What makes a binder better on the helical face of an acylphosphatase: a walk through the variants

The surface in play here is one face of the target, built mostly from two helices. One contributes W23, K26, R27, S30 and L31; the other contributes A54, T55, K57, A58, L59, I61, A62, R64 and E65. A2 and E3, from a loop, sit at the edge. So there is a greasy strip (L31, A54, A58, I61, A62) flanked by positive charges (K26, R27, K57, R64), with one acid, E65, among them. The target is an acylphosphatase from Roseibium, a small enzyme of the family that hydrolyzes acyl phosphates. All the structures and all the outcomes below come from computation, and nobody has tested any of them at the bench.

Target sequence: MAEERAVHIMVMGRVQGVGYRKWLAKRASSLGLSGWARNLSDGAVEAVLSGPSATVKALLIAAREGPPNALVQEVKVIDEVPLVYGSFEVRETV

The binder is a 92-residue helical minibinder. Its first two helices do the touching. From helix 1, M11 sits against the target's L31, H15 against P52 and A54, and I18 against A54. From helix 2, I28, L29, L35 and F36 cover the greasy strip, N39 hydrogen-bonds to S30, and D25, K33 and D40 form salt bridges with R64, E65 and the K26/R27 pair.

Starting design: MSLSEFKSKIMSDLHKFIEENDPSDELILIMAKFLFALNDASEENEKFSEEKFDKLLENFKEKMLKKAKPEVYEKIEELFKKIKEVAKKFFQ

In silico complex, binder last:
């Protein structure tokens, strides 16, 4: 059966100032996923990816590469979270 | 069929393939990159044509078969047959 999930993730490496959030939002939208992404003051990118489980998995795998200028060291799934709906958002740095 | 419906049907076929076959991460990445390329091509100012789609699909199939183990070849061929059927309806 198709199953939906939402995952809270942290992306670490050289991932700020390289277009990572916009890249992730574009690719999430291409895959029909909801959620959001934002920069953290410690240099990481925080995101929630929400949608069909297989599609979330696909974006998680692609997120290890990121955009051309990124150097992704880790994509860490912190926890599963409640589903998010609507357009994928880029949020302000916190 | 609209472009949106076309892309949705292709995504559905790929989603089912992942669920049914539990493919390697490498194959999943190839599938994701195909969807990224399809979306990018369909959003360009240039005309999105059957010829352009066929080139994307041919490249996608080549990469899948290069990285897949022989035991999944039949399932990959079935996937491509389904995608071609959807494309025939869209480009008719």
């Amino acid at each position: 059966m198709a199953e939906e999930r939402a995952v809270h993730i942290m992306v670490m490496g050289r991932v700020q100032g390289v277009g990572y959030r916009k890249w992730l939002a574009k690719r999430a939208s291409s895959l029909g996923l909801s959620g959001w992404a934002r920069n953290l003051s410690d240099g990481a990118v925080e995101a929630v990816l929400s949608g069909p489980s297989a599609t979330v998995k696909a974006l998680l795998i692609a997120a290890r590469e990121g955009p051309p200028n990124a150097l992704v060291q880790e994509v860490k799934v912190i926890d599963e979270v409640p589903l998010v709906y609507g357009s994928f958002e880029v949020r302000e740095t916190v | 069929m609209s472009l949106s419906e076309f892309k949705s049907k292709i995504m559905s076929d790929l989603h089912k393939f992942i669920e049914e076959n539990d493919p390697s991460d490498e194959l999943i990445l190839i599938m994701a990159k195909f969807l990224f390329a399809l979306n990018d091509a369909s959003e360009e100012n240039e005309k999105f044509s059957e010829e352009k789609f066929d080139k994307l699909l041919e490249n996608f199939k080549e990469k899948m078969l290069k990285k897949a183990k022989p035991e999944v070849y039949e399932k990959i061929e079935e996937l491509f047959k389904k995608i071609k059927e959807v494309a025939k309806k869209f480009f008719q």

Each variant below is made from the running best at that point and compared with it. The starting design is the first running best.

First up is M11V, a change on helix 1. Once M11V is in the sequence, predicted affinity will be about unchanged, so the starting design stays the running best. M11 rests against the target's L31. V11 is shorter and makes only light contact with S30 and L31. Both side chains are hydrophobic, which may be why thinner contact costs so little here.

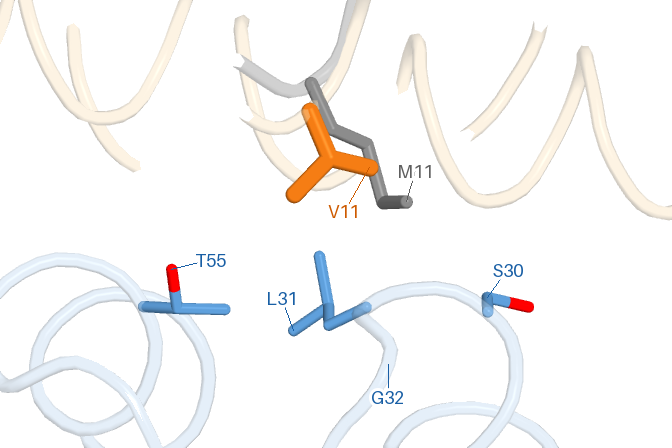
Close-up of M11V, with the old side chain in gray, the new one in orange and the target's S30, L31, G32 and T55 in blue. The close-ups each come from a single predicted structure, whose polar contacts are dashed; only those that persist from model to model count as bonds in the text.

Next, three changes together on helix 2: I28D, A32W and F36D. Versus the running best, this combination is predicted to bind far worse, and it is not carried forward. I28 lies against the target's K57, A58 and I61, and F36 against R27, S30, L31 and A62, while A32 only grazes A58. For the variant, the model can't settle on a way of docking, so there are no new contacts to read. Putting two charged side chains where two greasy ones met a largely greasy surface is a plausible cause, but the bulky W32 arrived at the same time and the three can't be separated.

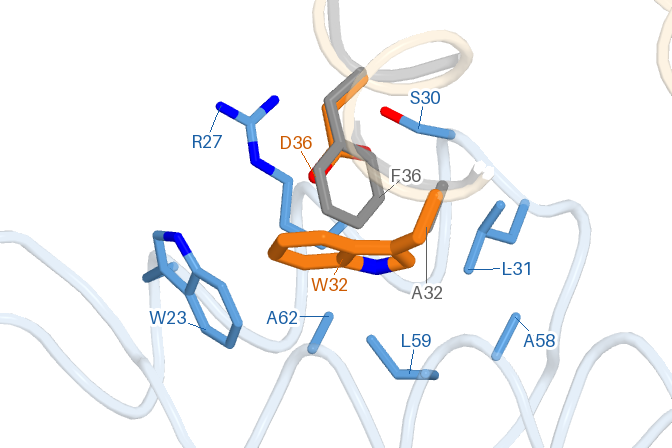
Close-up of F36D and A32W, with the variant laid onto the earlier design's pose and the target's W23, R27, S30, L31, A58, L59 and A62 in blue.

Now a single change near the end of helix 1: I18F. The I18F variant is likely to bind the target far less avidly than the running best, so it is dropped. I18 sits against the target's A54. F18 keeps no lasting contact with the target at all, even though D25 picks up a salt bridge with K57 in the same model. The likely problem is size: the larger aromatic ring seems not to fit where isoleucine did.

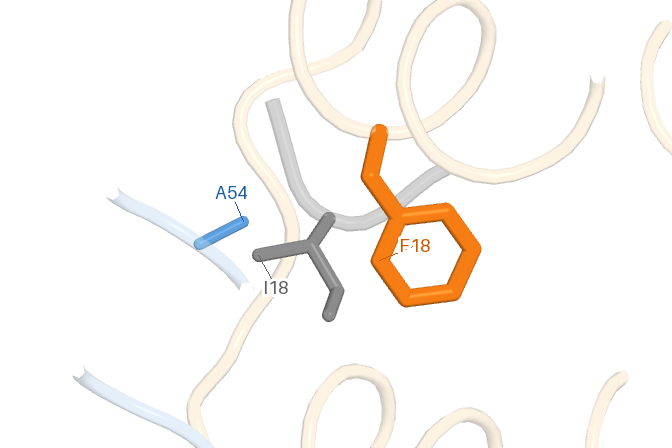
Close-up of I18F, with the old side chain in gray, the new one in orange and the target's A54 in blue.

Back to helix 2 for L35N. Note: L35N is expected to strengthen the complex with the target, and it becomes the running best. L35 leans on the target's L31. N35 still touches L31 and adds hydrogen bonds to S30, both to its side chain and to its backbone. My inference is that this spot, beside a polar serine, suits a polar side chain better than a purely greasy one.

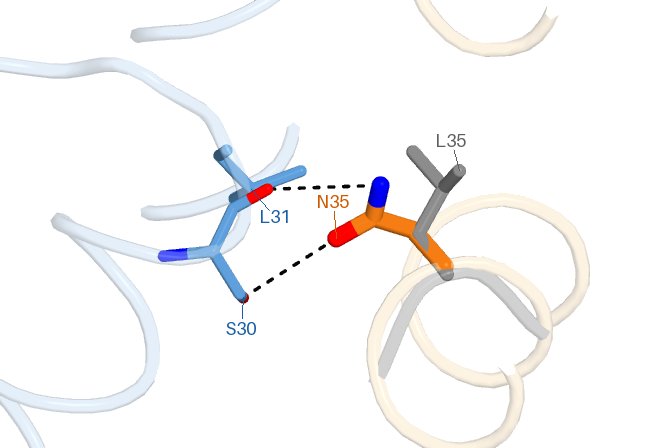
Close-up of L35N, with the old side chain in gray, the new one in orange and the target's S30 and L31 in blue.

The next change is D25V, at the start of helix 2. Looked at D25V today. Predicted call: greatly reduces binding, so the L35N design stays in place. D25 touches the target's I61 and holds a salt bridge with R64. V25 has no charge to offer R64, and it lies against A54 and K57 instead. Over on helix 1, M11 loses L31 and I18 loses A54. The lost negative charge is the simplest explanation.

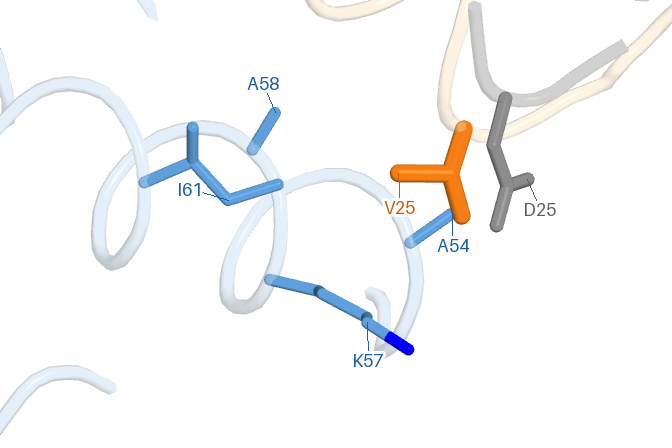
Close-up of D25V, with the old binder laid onto the new pose and the target's A54, K57, A58 and I61 in blue.

Another three-way variant follows: D22S, D25P and F36W. Summary line: D22S, D25P and F36W together and binding to the target. Predicted direction: sharply downward, so none is kept. In the running best, D22, in the loop between the first two helices, pairs with the target's K57, and D25 pairs with R64. S22 and P25 carry no charge, so both salt bridges go. P25 rests against A54, K57 and A58. W36 keeps R27 and L31, loses A62 and gains a hydrogen bond to S30. The whole binder shifts: I28 now meets A54 and T55, A32 meets L31, and the helix 1 contacts from M11, H15 and I18 disappear. Proline is also a poor fit for a helix, but the variant doesn't say which change does the harm.

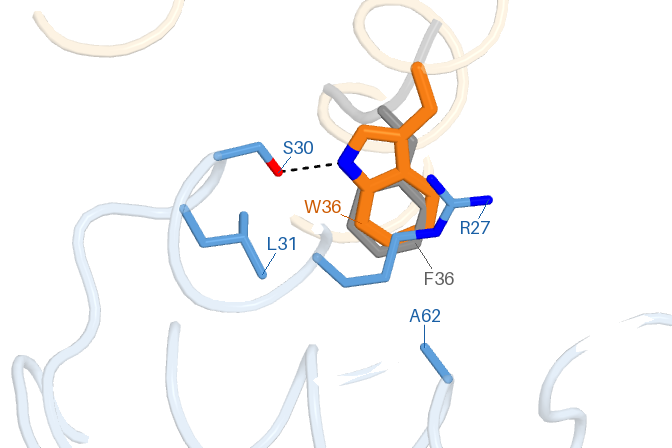
Close-up of F36W, with the old side chain in gray, the new one in orange and the target's R27, S30, L31 and A62 in blue.

Then I18T on helix 1, with L29I and A32E on helix 2. Once these three are in the sequence, predicted affinity will be much lower, and the running best is unchanged. I18 covers the target's A54, L29 covers I61 and A62, and A32 has only a slight touch on A58. The model finds no docking it trusts for the variant, so what T18, I29 and E32 would do is unknown. Two of the changes bring polarity to a mostly greasy contact area, which may matter, though the blame can't be divided.

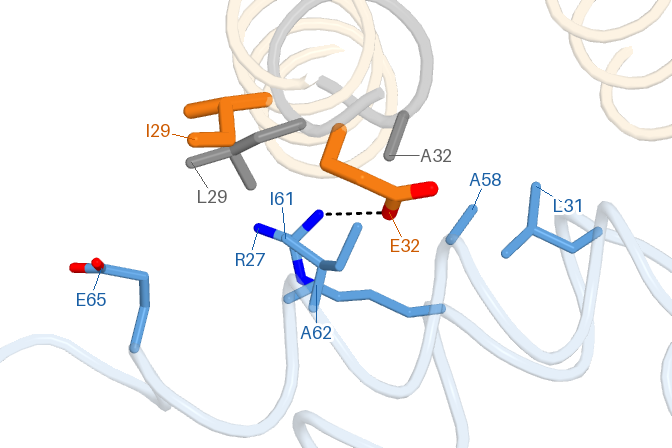
Close-up of A32E and L29I, with the old side chains in gray, the new ones in orange and the target's R27, L31, A58, I61, A62 and E65 in blue.

Here M11V comes round again, this time in a binder that already has N35. Versus the running best, M11V is now predicted to bind better, and it is carried forward. M11 touches the target's L31, and so does V11, more firmly than the same change managed in the starting design. A small hydrophobic side chain evidently serves at this position, but the contacts alone don't show why it should beat methionine.

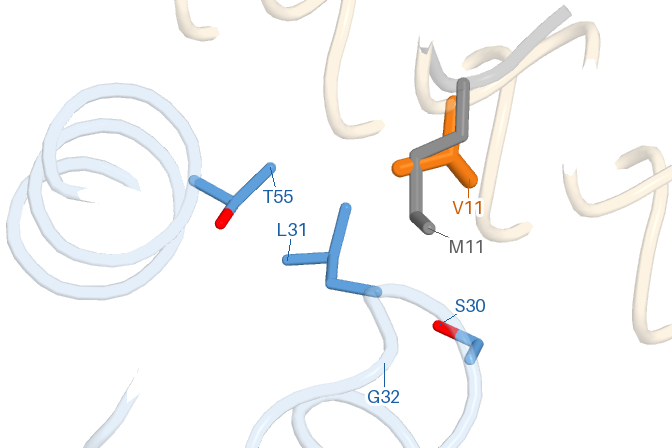
Close-up of M11V in the binder carrying N35, with the old side chain in gray, the new one in orange and the target's S30, L31, G32 and T55 in blue.

Three changes again: H15A on helix 1, D25E on helix 2 and E71H on helix 4. The variant with all three is likely to bind the target more avidly than the running best, and it takes over that role. H15 lies against the target's A2, P52 and A54, while A15 has only faint contact with A54 and T55. E25 does what D25 did, touching I61 and pairing with R64. Position 71 has no lasting contact with the target before or after. The contacts don't account for the gain: one side chain loses ground, one holds it and one is away from the interface. The credit belongs to the set.

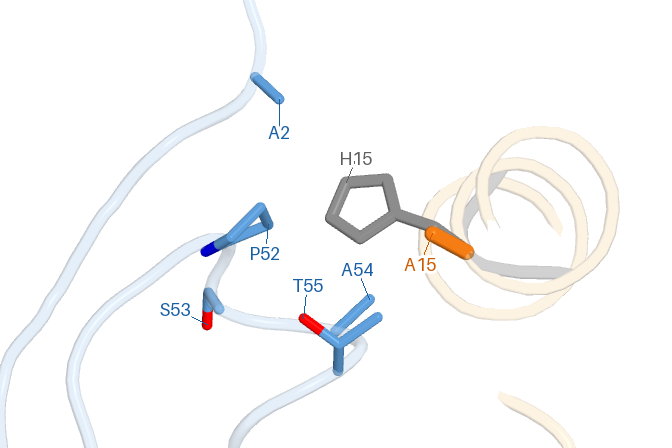
Close-up of H15A, with the old side chain in gray, the new one in orange and the target's A2, P52, S53, A54 and T55 in blue.

Next is N35Q, one step longer at the position that was leucine at the outset. Note: N35Q is expected to leave the complex with the target about unchanged, so N35 stays. N35 has its hydrogen bonds to the target's S30 and its contact with L31. Q35 keeps only the L31 contact. That is a useful caution: those hydrogen bonds may not be worth much by themselves, and what the two side chains share is a polar amide that still reaches L31.

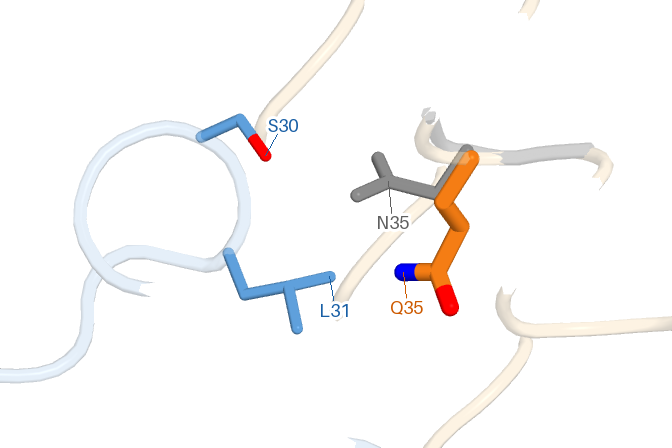
Close-up of N35Q, with the old side chain in gray, the new one in orange and the target's S30 and L31 in blue.

Now E19Q at the end of helix 1, with E25G and L29A on helix 2. Looked at E19Q, E25G and L29A today. Predicted call: cuts binding heavily, and the running best holds. E19 only brushes the target's A2, E3 and A54. E25 has I61 and the salt bridge with R64, and L29 has I61 and A62. The model offers no reliable placement for the variant. G25 and A29 strip away a charge and a good deal of greasy bulk, which probably hurts, but the three changes came as a package.

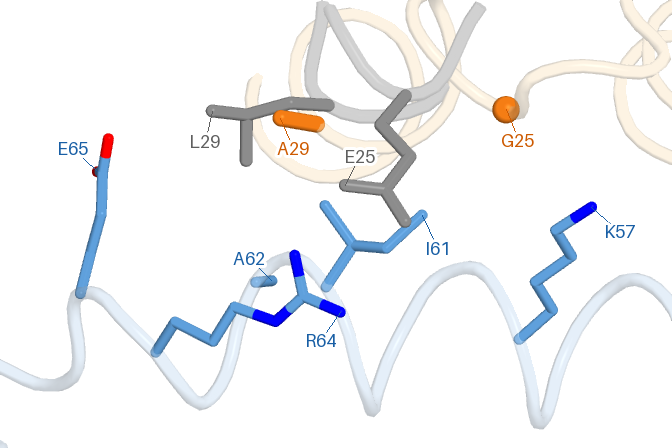
Close-up of L29A and E25G, with the variant laid onto the earlier design's pose and the target's K57, I61, A62, R64 and E65 in blue.

L29F tests the same helix 2 position with a bigger side chain. Summary line: L29F and binding to the target. Predicted direction: steeply downward, so L29 remains. F29 still covers the target's I61 and A62 and even adds E65, and N35 gains contact with S30. Elsewhere, V11 lets go of L31, I18 lets go of A54, and D22 loses its salt bridge with K57. More local contact, worse prediction: the added bulk probably costs the binder its fit elsewhere.

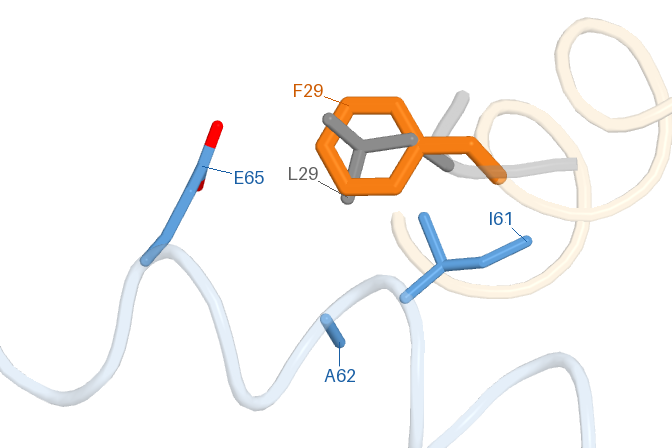
Close-up of L29F, with the old side chain in gray, the new one in orange and the target's I61, A62 and E65 in blue.

E25Q keeps nearly the same shape at position 25 and removes the charge. Once E25Q is in the sequence, predicted affinity will be far lower, and E25 stays. Q25 still touches the target's I61 but no longer has a salt bridge with R64. The contacts of V11 with L31, I18 with A54 and D22 with K57 vanish too, while N35 gains contact with S30. Since size hardly changes, the missing negative charge is the natural suspect, in line with D25V.

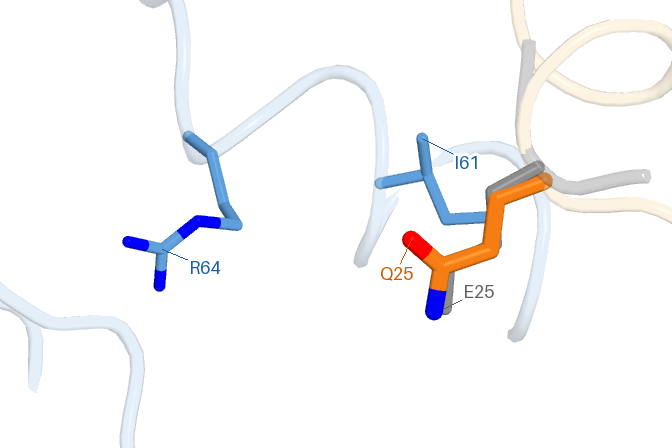
Close-up of E25Q, with the old side chain in gray, the new one in orange and the target's I61 and R64 in blue.

Further along helix 2 comes D40L. Versus the running best, D40L is predicted to bind far worse, so D40 is retained. D40 makes salt bridges with both K26 and R27 on the target. With L40 the model reaches no dependable docking, so there is no new contact to describe. A greasy side chain can't answer two positive charges, which is the likeliest reason.

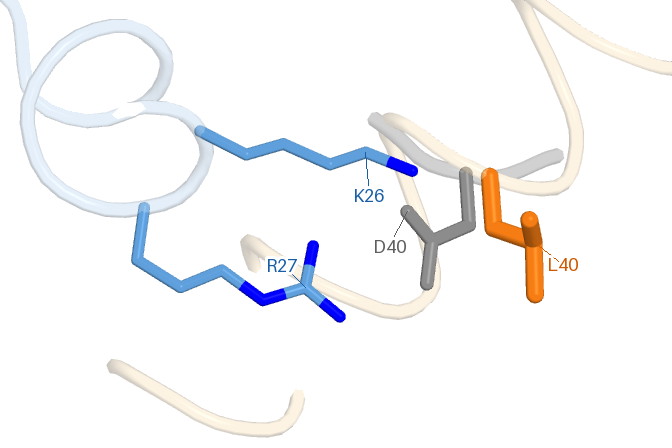
Close-up of D40L, with the variant laid onto the earlier design's pose and the target's K26 and R27 in blue.

E43Q sits about one helical turn on from D40. The E43Q variant is likely to bind the target less avidly than the running best, a plain loss but not one of the large ones, and it is not adopted. E43 pairs with the target's K26, whereas Q43 has just a marginal contact with it. Again, a neutral side chain in place of an acid beside a lysine is the probable cause.

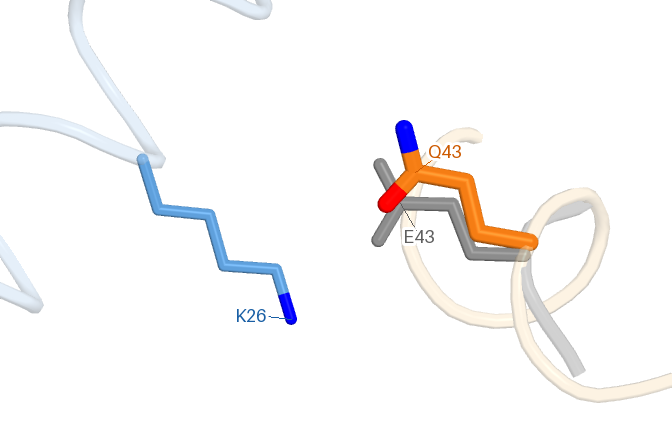
Close-up of E43Q, with the old side chain in gray, the new one in orange and the target's K26 in blue.

N39E adds a negative charge between those two acids. Note: N39E is expected to leave the complex with the target about as it was, so N39 stays. N39 rests against the target's S30, and E39 does the same. N35 loses its hydrogen bond to the backbone of S30, with no clear penalty, much as with N35Q. This position seems to tolerate either polar side chain.

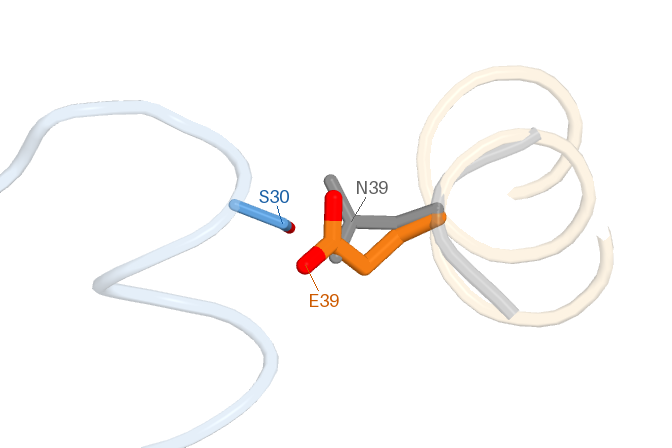
Close-up of N39E, with the old side chain in gray, the new one in orange and the target's S30 in blue.

The next variant combines E19K on helix 1 with I28M and F36V on helix 2. Looked at E19K, I28M and F36V today. Predicted call: severely reduces binding, and the running best is not replaced. E19 has only slight contact with the target's A2, E3 and A54. I28 covers K57, A58 and I61, and F36 covers R27, L31 and A62. No believable pose comes out for the variant. V36 is smaller than phenylalanine and would probably fill less of that surface, but M28 and K19 could be just as responsible.

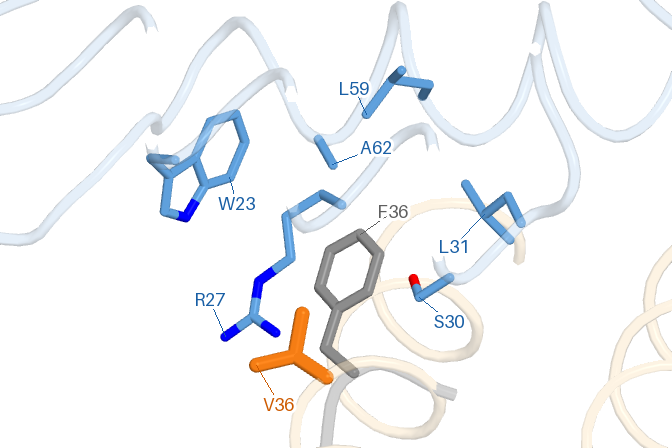
Close-up of F36V, with the variant laid onto the earlier design's pose and the target's W23, R27, S30, L31, L59 and A62 in blue.

That leaves the design with M11V, H15A, D25E, L35N and E71H as the overall best. It is predicted to bind far better than the starting design, with an interface the model is confident in.

Best design: MSLSEFKSKIVSDLAKFIEENDPSEELILIMAKFNFALNDASEENEKFSEEKFDKLLENFKEKMLKKAKPHVYEKIEELFKKIKEVAKKFFQ

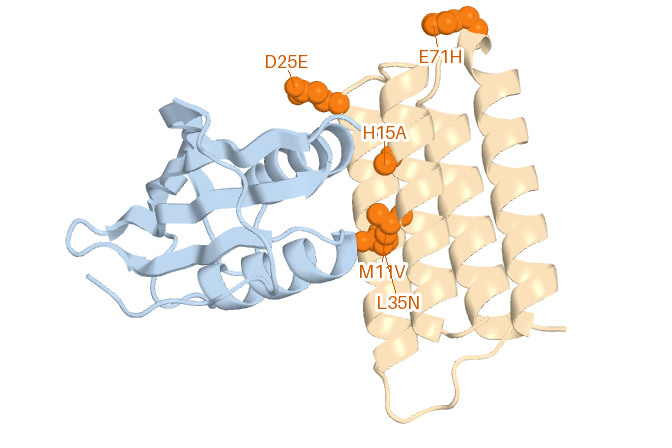
The whole complex, with the target in pale blue, the binder in pale orange and the side chains that differ from the starting design as orange spheres.

So what does this target want from a binder? The predictions favor a greasy core with acids around it. For the core, they favor I18 against A54, I28 against K57, A58 and I61, L29 against I61 and A62, and F36 against R27, L31 and A62. Phenylalanine does badly by itself at 18 and at 29, so extra bulk there looks risky. Replacements at 28 and 36 only ever came in groups that did badly, so keeping I28 and F36 is the cautious choice, not a proven need. At 11, a small valine is enough to meet L31, though its benefit appears only once N35 is present.

Around the core, the predictions favor acids facing the target's positive charges: E25 to R64, D40 to K26 and R27, and E43 to K26. Losing the charge at any of these, as a single change, is predicted to hurt, least at 43. D22 to K57 looks useful in the same way, but was changed only alongside others. K33, facing the target's E65, was never varied.

Next to S30, the predictions favor a polar side chain at 35, where asparagine and glutamine do equally well, and they accept asparagine or glutamic acid at 39. Alanine at 15 and histidine at 71 belong to a set that did well, so neither has earned credit alone. What to avoid, on these predictions, is neutralizing the acids, crowding positions 18 and 29, and judging a change only by the contacts it adds on the spot.